# Fitting a minibinder to a DinB-like protein

How can a binder grip a surface where glycines and alanines offer almost no side chain, while rings and charged groups crowd around them? This is the problem that our target, a DinB-like domain-containing protein from Rubrivirga, poses for a 66-residue helical minibinder. Every structure and binding outcome here is a computer prediction, with nothing measured.

Target sequence: MTDPRIALLLHALDRSFDGTGWHGPTLVGATRGMDEDAASWRPAPDAHNAWEYVVHTAYWTYRVLRHVAEEPPAHFDEAGSNFFERPAEGRALADDLDRLRDWHYRLVEAVEAFDPERLDETAYDDYSFGDAIAGIAAHDAYHAGQIRLLRRLQGDL

Starting binder: SPEYEGMTLSERKERLRELAEAGAPDDAIEQAFMSAFFAYLEKNRGNLTYQSIKAALEQLFDIVFR

A model of the two together, with the target as the first chain:
């Protein structure tokens, strides 16, 4: 039987990413049907585009996975941190969306295997493992809303 | 984050609303959103349910995106 707190965290991750959703869209739902033109659009010259938010959310899922996984990944697939410029030579939106899904389901697997007695231990900074994992669900929900807003502003939705 | 240290959940939600209404930089609004969410988790430790987390996320989401 799955620990109730692990089950709660898995449910929250699913509902923000690809499940039935919370209140707004899931992250997969917000990106569904988005092409590279829509993903590259910026509302202002110094603003991030939806594509950069796709990679940004994948990066933070990777960052939390490094703390949660029994065998942590050594590095993200791209040098740098936090935000990664898009479009970029040799990068395709479809590949970045696949990476987003891969990092998500690796985190889900790591959470399924996580020792529930450690959920209240510090993962990084002042955040417990439980808080860090729940934080990914909230972070995914936030950026799903943001991506949908960007696409509506551009007229893609 | 040092700027949110000592702030209550209510104060963090008000700060989020102020930043969103002012059209603050995206990073500042995201940081405020996450800060409020983590304050919610801390305040409700031991009483968290799916429905309570869902309600918290809906409220914070609506502050930013409504």
């Amino acid at each position: 039987m799955t620990d109730p707190r692990i089950a709660l965290l898995l449910h929250a991750l699913d509902r923000s990413f690809d499940g039935t959703g919370w209140h707004g869209p899931t992250l997969v739902g917000a990106t569904r049907g988005m092409d590279e033109d829509a993903a590259s659009w910026r509302p202002a010259p110094d603003a991030h585009n939806a594509w950069e938010y796709v990679v940004h959310t994948a990066y933070w899922t990777y960052r939390v996975l490094r703390h949660v996984a029994e065998e942590p990944p050594a590095h993200f697939d791209e040098a740098g941190s936090n935000f990664f410029e898009r479009p970029a030579e040799g990068r395709a939106l479809a590949d970045d969306l696949d990476r987003l899904r891969d990092w998500h389901y690796r985190l889900v697997e790591a959470v399924e295997a996580f020792d529930p007695e450690r959920l209240d231990e510090t993962a990084y900074d002042d955040y417990s493992f439980g808080d860090a994992i729940a934080g990914i669900a909230a972070h995914d929900a936030y950026h799903a809303g943001q991506i949908r807003l960007l696409r509506r502003l551009q007229g893609d939705l | 984050s040092p700027e949110y240290e000592g702030m209550t959940l209510s104060e963090r939600k008000e700060r989020l609303r102020e930043l969103a209404e002012a059209g603050a930089p995206d990073d500042a609004i995201e940081q405020a959103f996450m800060s409020a969410f983590f304050a919610y988790l801390e305040k409700n430790r031991g009483n968290l349910t799916y429905q309570s987390i869902k309600a918290a996320l809906e409220q914070l989401f609506d502050i930013v995106f409504r």

Each mutant is made from the running best and compared with it. All substitutions are in the binder.

## 1. Position 42

What does glutamate 42 to arginine do to predicted affinity? It raises it. Neither side chain, on helix 2, touches the target steadily, so contacts do not explain the gain. A positive charge may suit the target's nearby Asp126 and Asp131. This mutant becomes the running best.

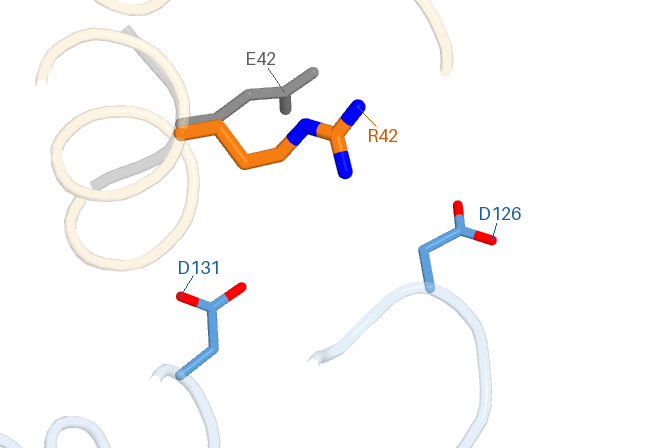
Glutamate 42 to arginine near Asp126 and Asp131, with the old side chain gray, the new one orange and target residues blue. These views use one predicted model apiece and draw its polar contacts as dashes; the text goes by what most predictions agree on, which may be fewer bonds.

## 2. Positions 26 and 34

Do aspartate 26 to threonine and methionine 34 to histidine weaken or strengthen the modelled grip? They weaken it greatly, leaving no reliable placement. On helix 2, Asp26 had hydrogen-bonded to target Tyr53, and Met34 had covered target Gly135, Ala138 and His139. Either change could be responsible, and both are dropped.

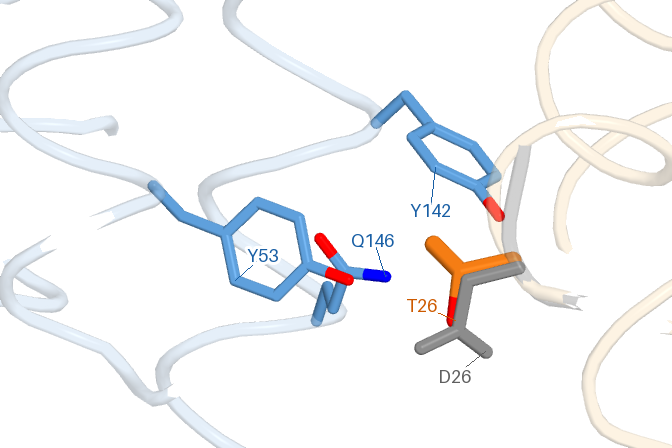
Aspartate 26 to threonine, overlaid on the earlier pose, with target Tyr53, Tyr142 and Gln146.

## 3. Positions 45, 50 and 53

If we introduce arginine 45 to tryptophan, tyrosine 50 to tryptophan and isoleucine 53 to methionine, does predicted binding go down? No, it goes up. Loop position 45 trades a salt bridge with target Asp131 for packing against Arg5, Leu9 and Gly130 and a hydrogen bond to Asp120. On helix 3, Trp50 keeps target His11 and Arg15 and exchanges Trp22 for Ala12, while Met53 retains target Leu8. Broader packing plausibly helps, though the credit cannot be divided. All three carry forward.

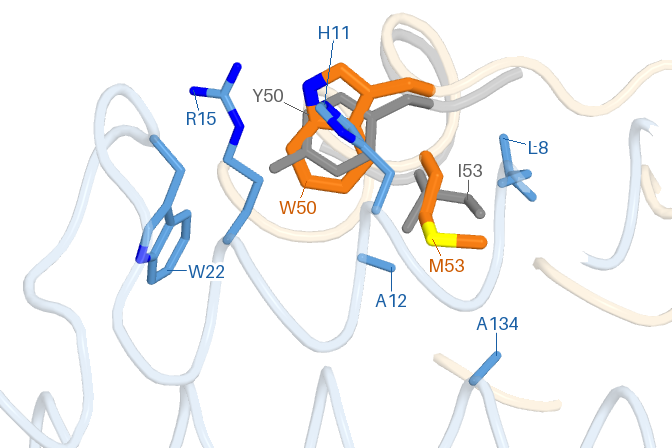
Tyrosine 50 to tryptophan and isoleucine 53 to methionine, with target Leu8, His11, Ala12, Arg15 and Trp22.

## 4. Positions 42, 54 and 66

How do arginine 42 to leucine, lysine 54 to tyrosine and arginine 66 to histidine alter the computed interaction? They diminish it sharply. Tyr54 keeps target Trp22 and adds packing and hydrogen bonds around Ala12, Arg15 and Ser16. However, Leu42 forfeits the salt bridge that Arg42 makes to target Asp131 in the running best, and both binder tryptophans lose some packing. Position 66 has no steady contact either way. New contacts need not mean a better design, and the mutant is discarded.

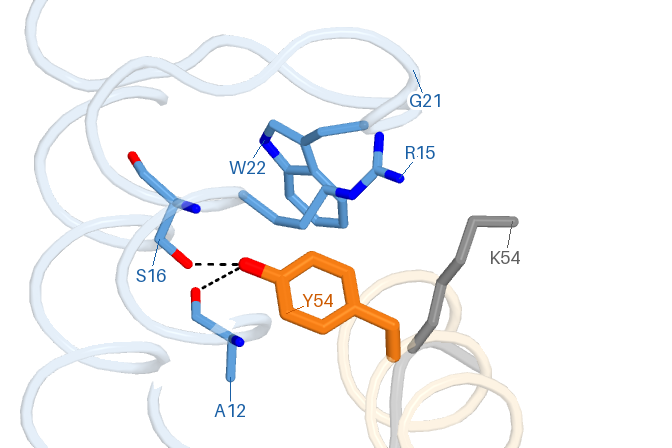
Lysine 54 to tyrosine, with target Ala12, Arg15, Ser16 and Trp22.

## 5. Positions 45, 49 and 50

What affinity change is expected from tryptophan 45 to aspartate, threonine 49 to serine and tryptophan 50 to valine? A large decrease. Asp45 holds none of the tryptophan's contacts, and Val50 reaches target Leu8 and His11 but loses Ala12 and Arg15. Position 49 only grazes target Leu8, before and after. Removing two broad rings is the likely cost, and the running best stands.

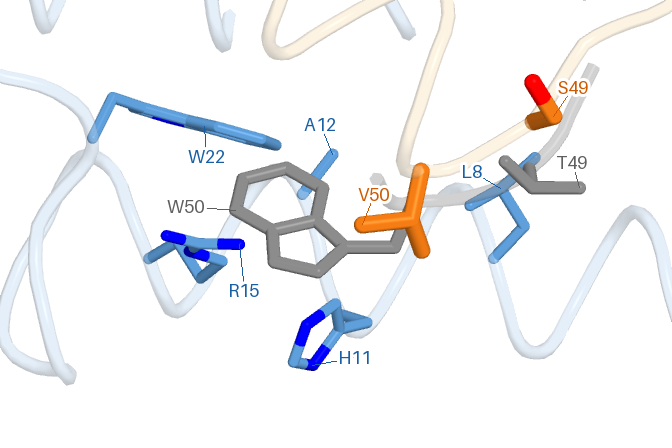
Tryptophan 50 to valine and threonine 49 to serine, with target Leu8, His11, Ala12 and Arg15.

## 6. Positions 33, 42 and 45

What do phenylalanine 33 to leucine, arginine 42 to methionine and tryptophan 45 to lysine do to predicted affinity? They reduce it steeply, and the docking becomes uncertain. Together they remove the ring against target Ala138 and Tyr142, the charge paired with Asp131, and the ring beside Arg5 and Leu9. No single culprit emerges, and none is kept.

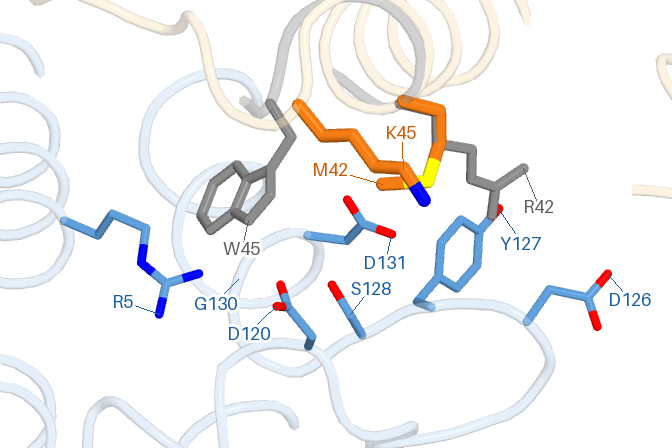
Tryptophan 45 to lysine and arginine 42 to methionine, overlaid on the earlier pose, with target Arg5, Asp120, Asp126 and Asp131.

## 7. Positions 30, 33 and 41

Is the modelled grip weaker or stronger with glutamate 30 to leucine, phenylalanine 33 to leucine and leucine 41 to serine? Much weaker, with no dependable binding arrangement. Leucine cannot supply Glu30's hydrogen bonds to target His139 and His143. Phe33's ring also goes, and serine offers less surface to target Ala134. Any of these may matter, and all are set aside.

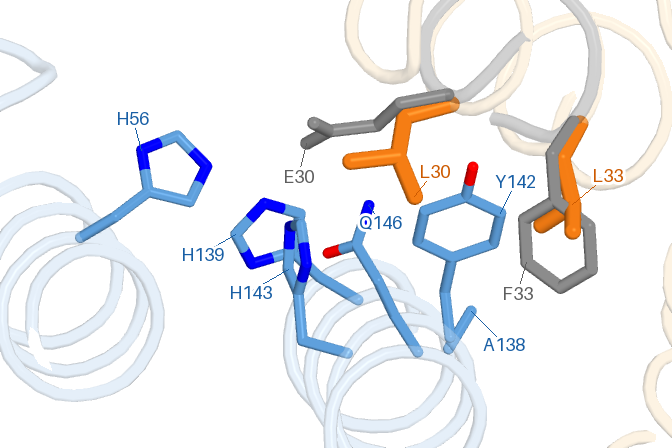
Glutamate 30 and phenylalanine 33 to leucine, overlaid on the earlier pose, with target Ala138, His139, Tyr142 and His143.

## 8. Position 34

If we change methionine 34 to valine, does predicted binding go down? Yes, drastically, and the binder's placement is in doubt. Methionine's flexible chain lies across target Gly135, Ala138 and His139. Short, branched valine probably cannot follow that surface, and the rigid histidine tried earlier may share the difficulty. Met34 stays.

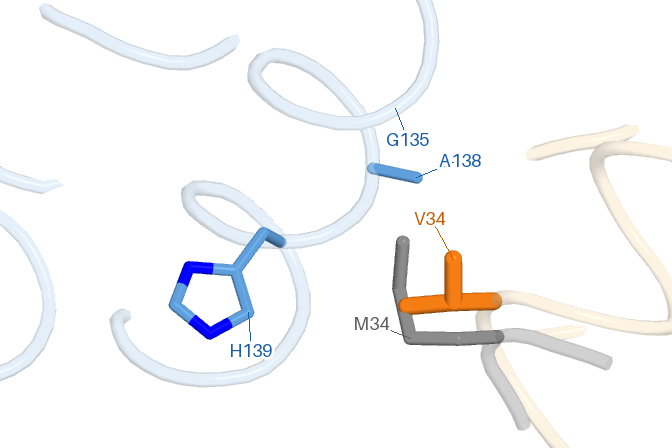
Methionine 34 to valine, with target Gly135, Ala138 and His139.

## 9. Position 37

How does phenylalanine 37 to leucine alter the computed interaction? It diminishes it greatly. The ring rests on target Ala134 and Ala138, whereas leucine only brushes Ala138. The binder shifts, and its Ile29, Phe33 and Met34 lose packing too. Where the target's side chains are so small, the binder apparently must supply the bulk. Phe37 stays.

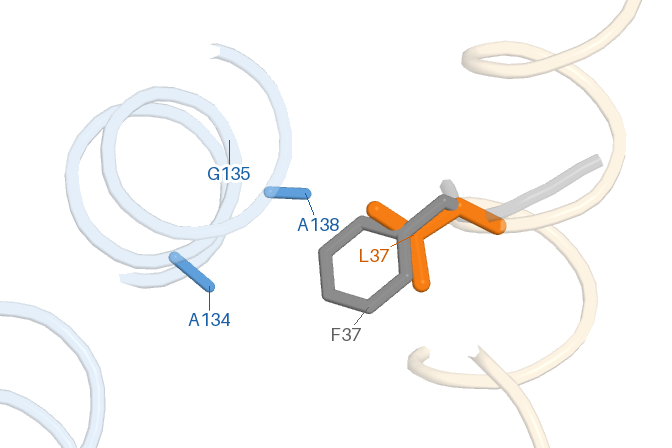
Phenylalanine 37 to leucine, with target Ala134, Gly135 and Ala138.

## 10. Positions 38 and 57

What affinity change is expected from phenylalanine 38 to histidine and leucine 57 to isoleucine? An increase. His38 keeps target Tyr127 and Asp131 but releases Gly135, while Ile57 keeps target Trp22 and Ala138 but releases Ala141. Binder Phe37 and Leu41 pick up target Gly135 and Asp131, respectively. A polar ring may suit the neighboring aspartate, but these small exchanges do not clearly explain the gain. Both substitutions join the running best.

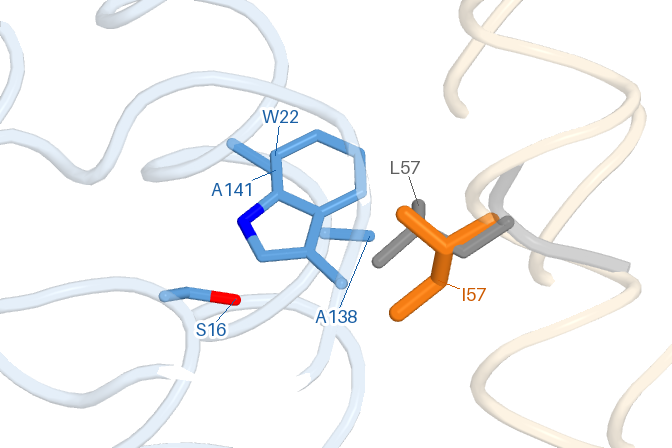
Leucine 57 to isoleucine, with target Trp22, Ala138 and Ala141.

## 11. Positions 33 and 42

What do phenylalanine 33 to glutamine and arginine 42 to histidine do to predicted affinity? They lower it severely, and no trustworthy complex emerges. Glutamine puts a polar group where the ring met target Ala138 and Tyr142. Shorter, mostly neutral histidine is unlikely to preserve Arg42's salt bridge, now made with target Asp126. Neither is adopted.

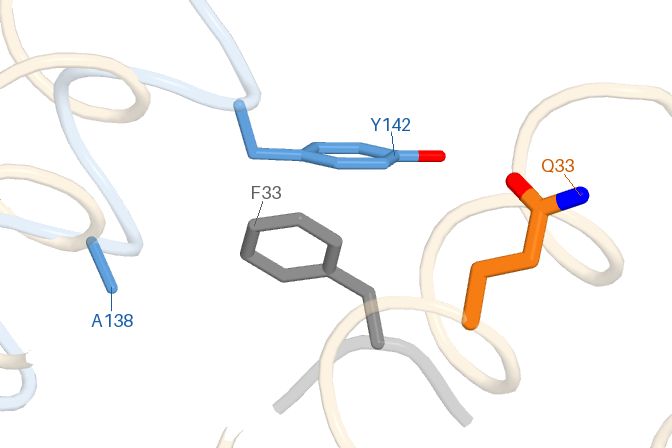
Phenylalanine 33 to glutamine, overlaid on the earlier pose, with target Ala138 and Tyr142.

## 12. Positions 37 and 41

Do phenylalanine 37 to leucine and leucine 41 to methionine weaken or strengthen the modelled grip? They weaken it considerably. Leu37 only skims target Gly135 and Ala138, and Met41 keeps Ala134 but loses Asp131. A new hydrogen bond from binder Asp27 to target His48 does not rescue the mutant. Leu37 is costly even alone, so it is the likelier cause. The running best is unchanged.

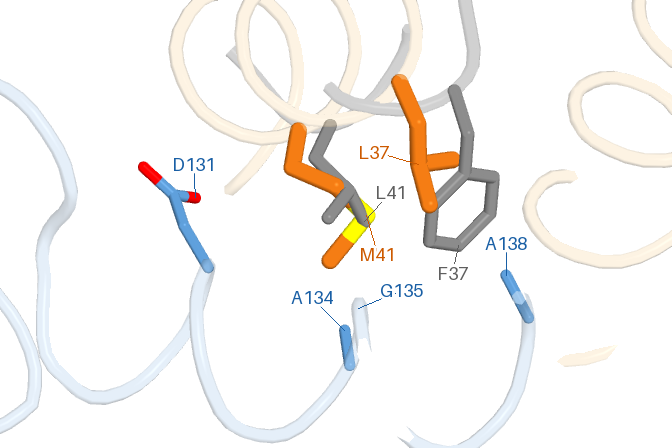
Leucine 41 to methionine and phenylalanine 37 to leucine, with target Asp131, Ala134, Gly135 and Ala138.

## 13. Positions 38, 50 and 65

If we introduce histidine 38 to phenylalanine, tryptophan 50 to proline and phenylalanine 65 to tyrosine, does predicted binding go down? Yes, a long way, with no convincing placement. Position 38 reverts, proline removes the ring against target His11, Ala12 and Arg15, and tyrosine adds a hydroxyl where Phe65 fitted among target Tyr142, Gly145, Gln146 and Leu149. The effects cannot be separated, and the mutant is dropped.

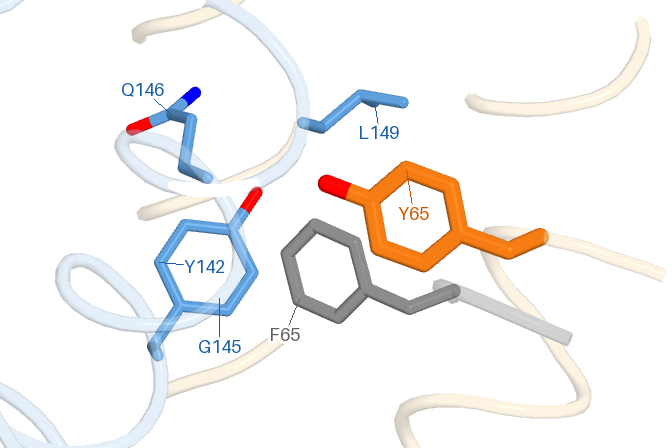
Phenylalanine 65 to tyrosine, with target Tyr142, Gly145, Gln146 and Leu149.

## 14. Position 33

How does phenylalanine 33 to asparagine alter the computed interaction? It diminishes it profoundly, leaving the docking unresolved. This lone substitution isolates position 33. Together with the leucine and glutamine mutants, it suggests that target Ala138 and Tyr142 need a broad aromatic partner. Phe33 stays.

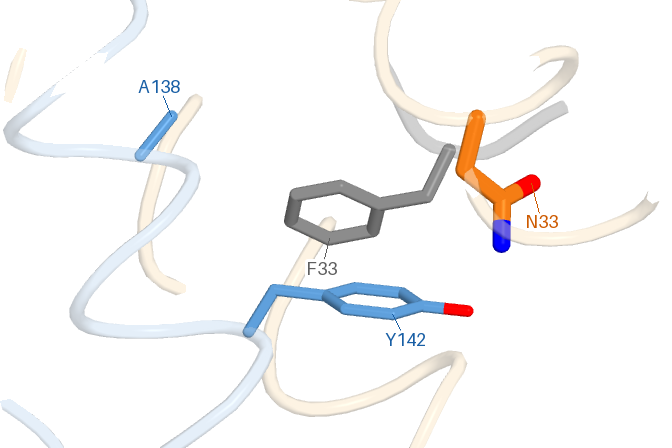
Phenylalanine 33 to asparagine, with target Ala138 and Tyr142.

## 15. Positions 38, 50 and 65

What affinity change is expected from histidine 38 to phenylalanine, tryptophan 50 to tyrosine and phenylalanine 65 to tyrosine? A large decrease. Phe38 regains target Gly135, and Tyr50 swaps target Ala12 for Trp22 and hydrogen-bonds to Arg15. Tyr65 retains only target Leu149. Its hydroxyl may fit poorly, but the two reversions could also contribute. None carries forward.

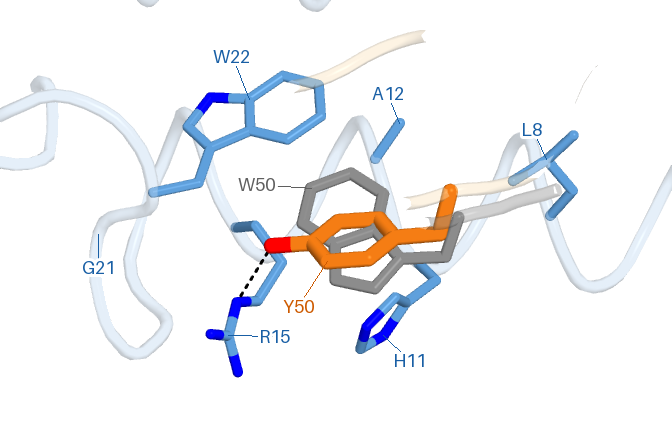
Tryptophan 50 to tyrosine, with target His11, Ala12, Arg15 and Trp22.

## 16. Positions 26 and 42

What do aspartate 26 to glutamate and arginine 42 to glutamate do to predicted affinity? They reduce it. Glu26 hydrogen-bonds to target Tyr142 and Gln146, which Asp26 only grazed, but Glu42 gives up the salt bridge to target Asp126. The charge reversal probably dominates, in keeping with the first mutant. Both are left out.

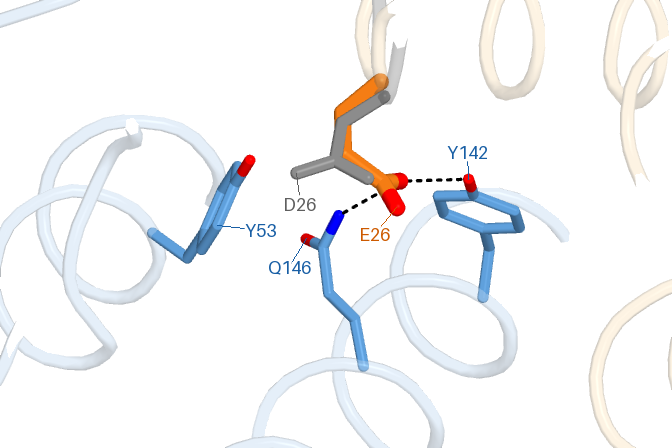
Aspartate 26 to glutamate, with target Tyr53, Tyr142 and Gln146.

## What the target asks of a binder

The best design overall is mutant 10, carrying His38, Arg42, Trp45, Trp50, Met53 and Ile57. It is predicted to bind far better than the starting binder, with a confidently modelled interface.

Final binder: SPEYEGMTLSERKERLRELAEAGAPDDAIEQAFMSAFHAYLRKNWGNLTWQSMKAAIEQLFDIVFR

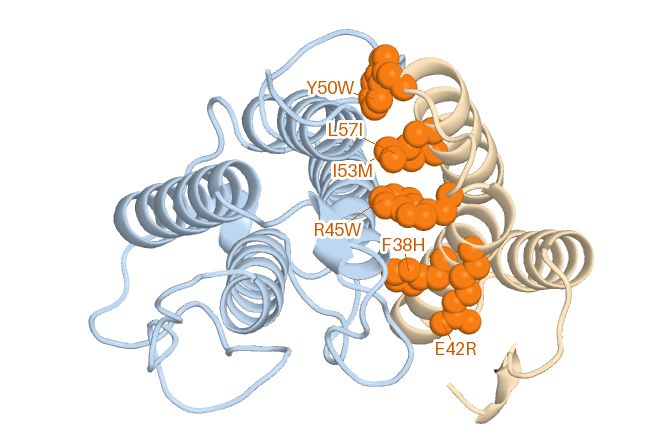
The final complex, with the target pale blue, the binder pale orange and side chains that differ from the start as orange spheres.

The predictions favor large hydrophobic side chains over the target's stretch from Ala134 to Tyr142: aromatic rings at binder positions 33 and 37, and flexible methionine at 34. They also favor arginine at 42, near the target's aspartates. Single substitutions support each of these choices.

Evidence elsewhere comes from combined changes. It favors binder tryptophans at 45 and 50 against the target's first helix, Glu30 bonding to the target's histidines, and Phe65 beside target Gly145 and Leu149. His38, Met53 and Ile57 belong to improved mutants, though their separate contributions are unknown.

The predictions argue against shrinking the central hydrophobic side chains or making them polar, against a negative charge at 42, and against trading established packing or a salt bridge for new hydrogen bonds elsewhere.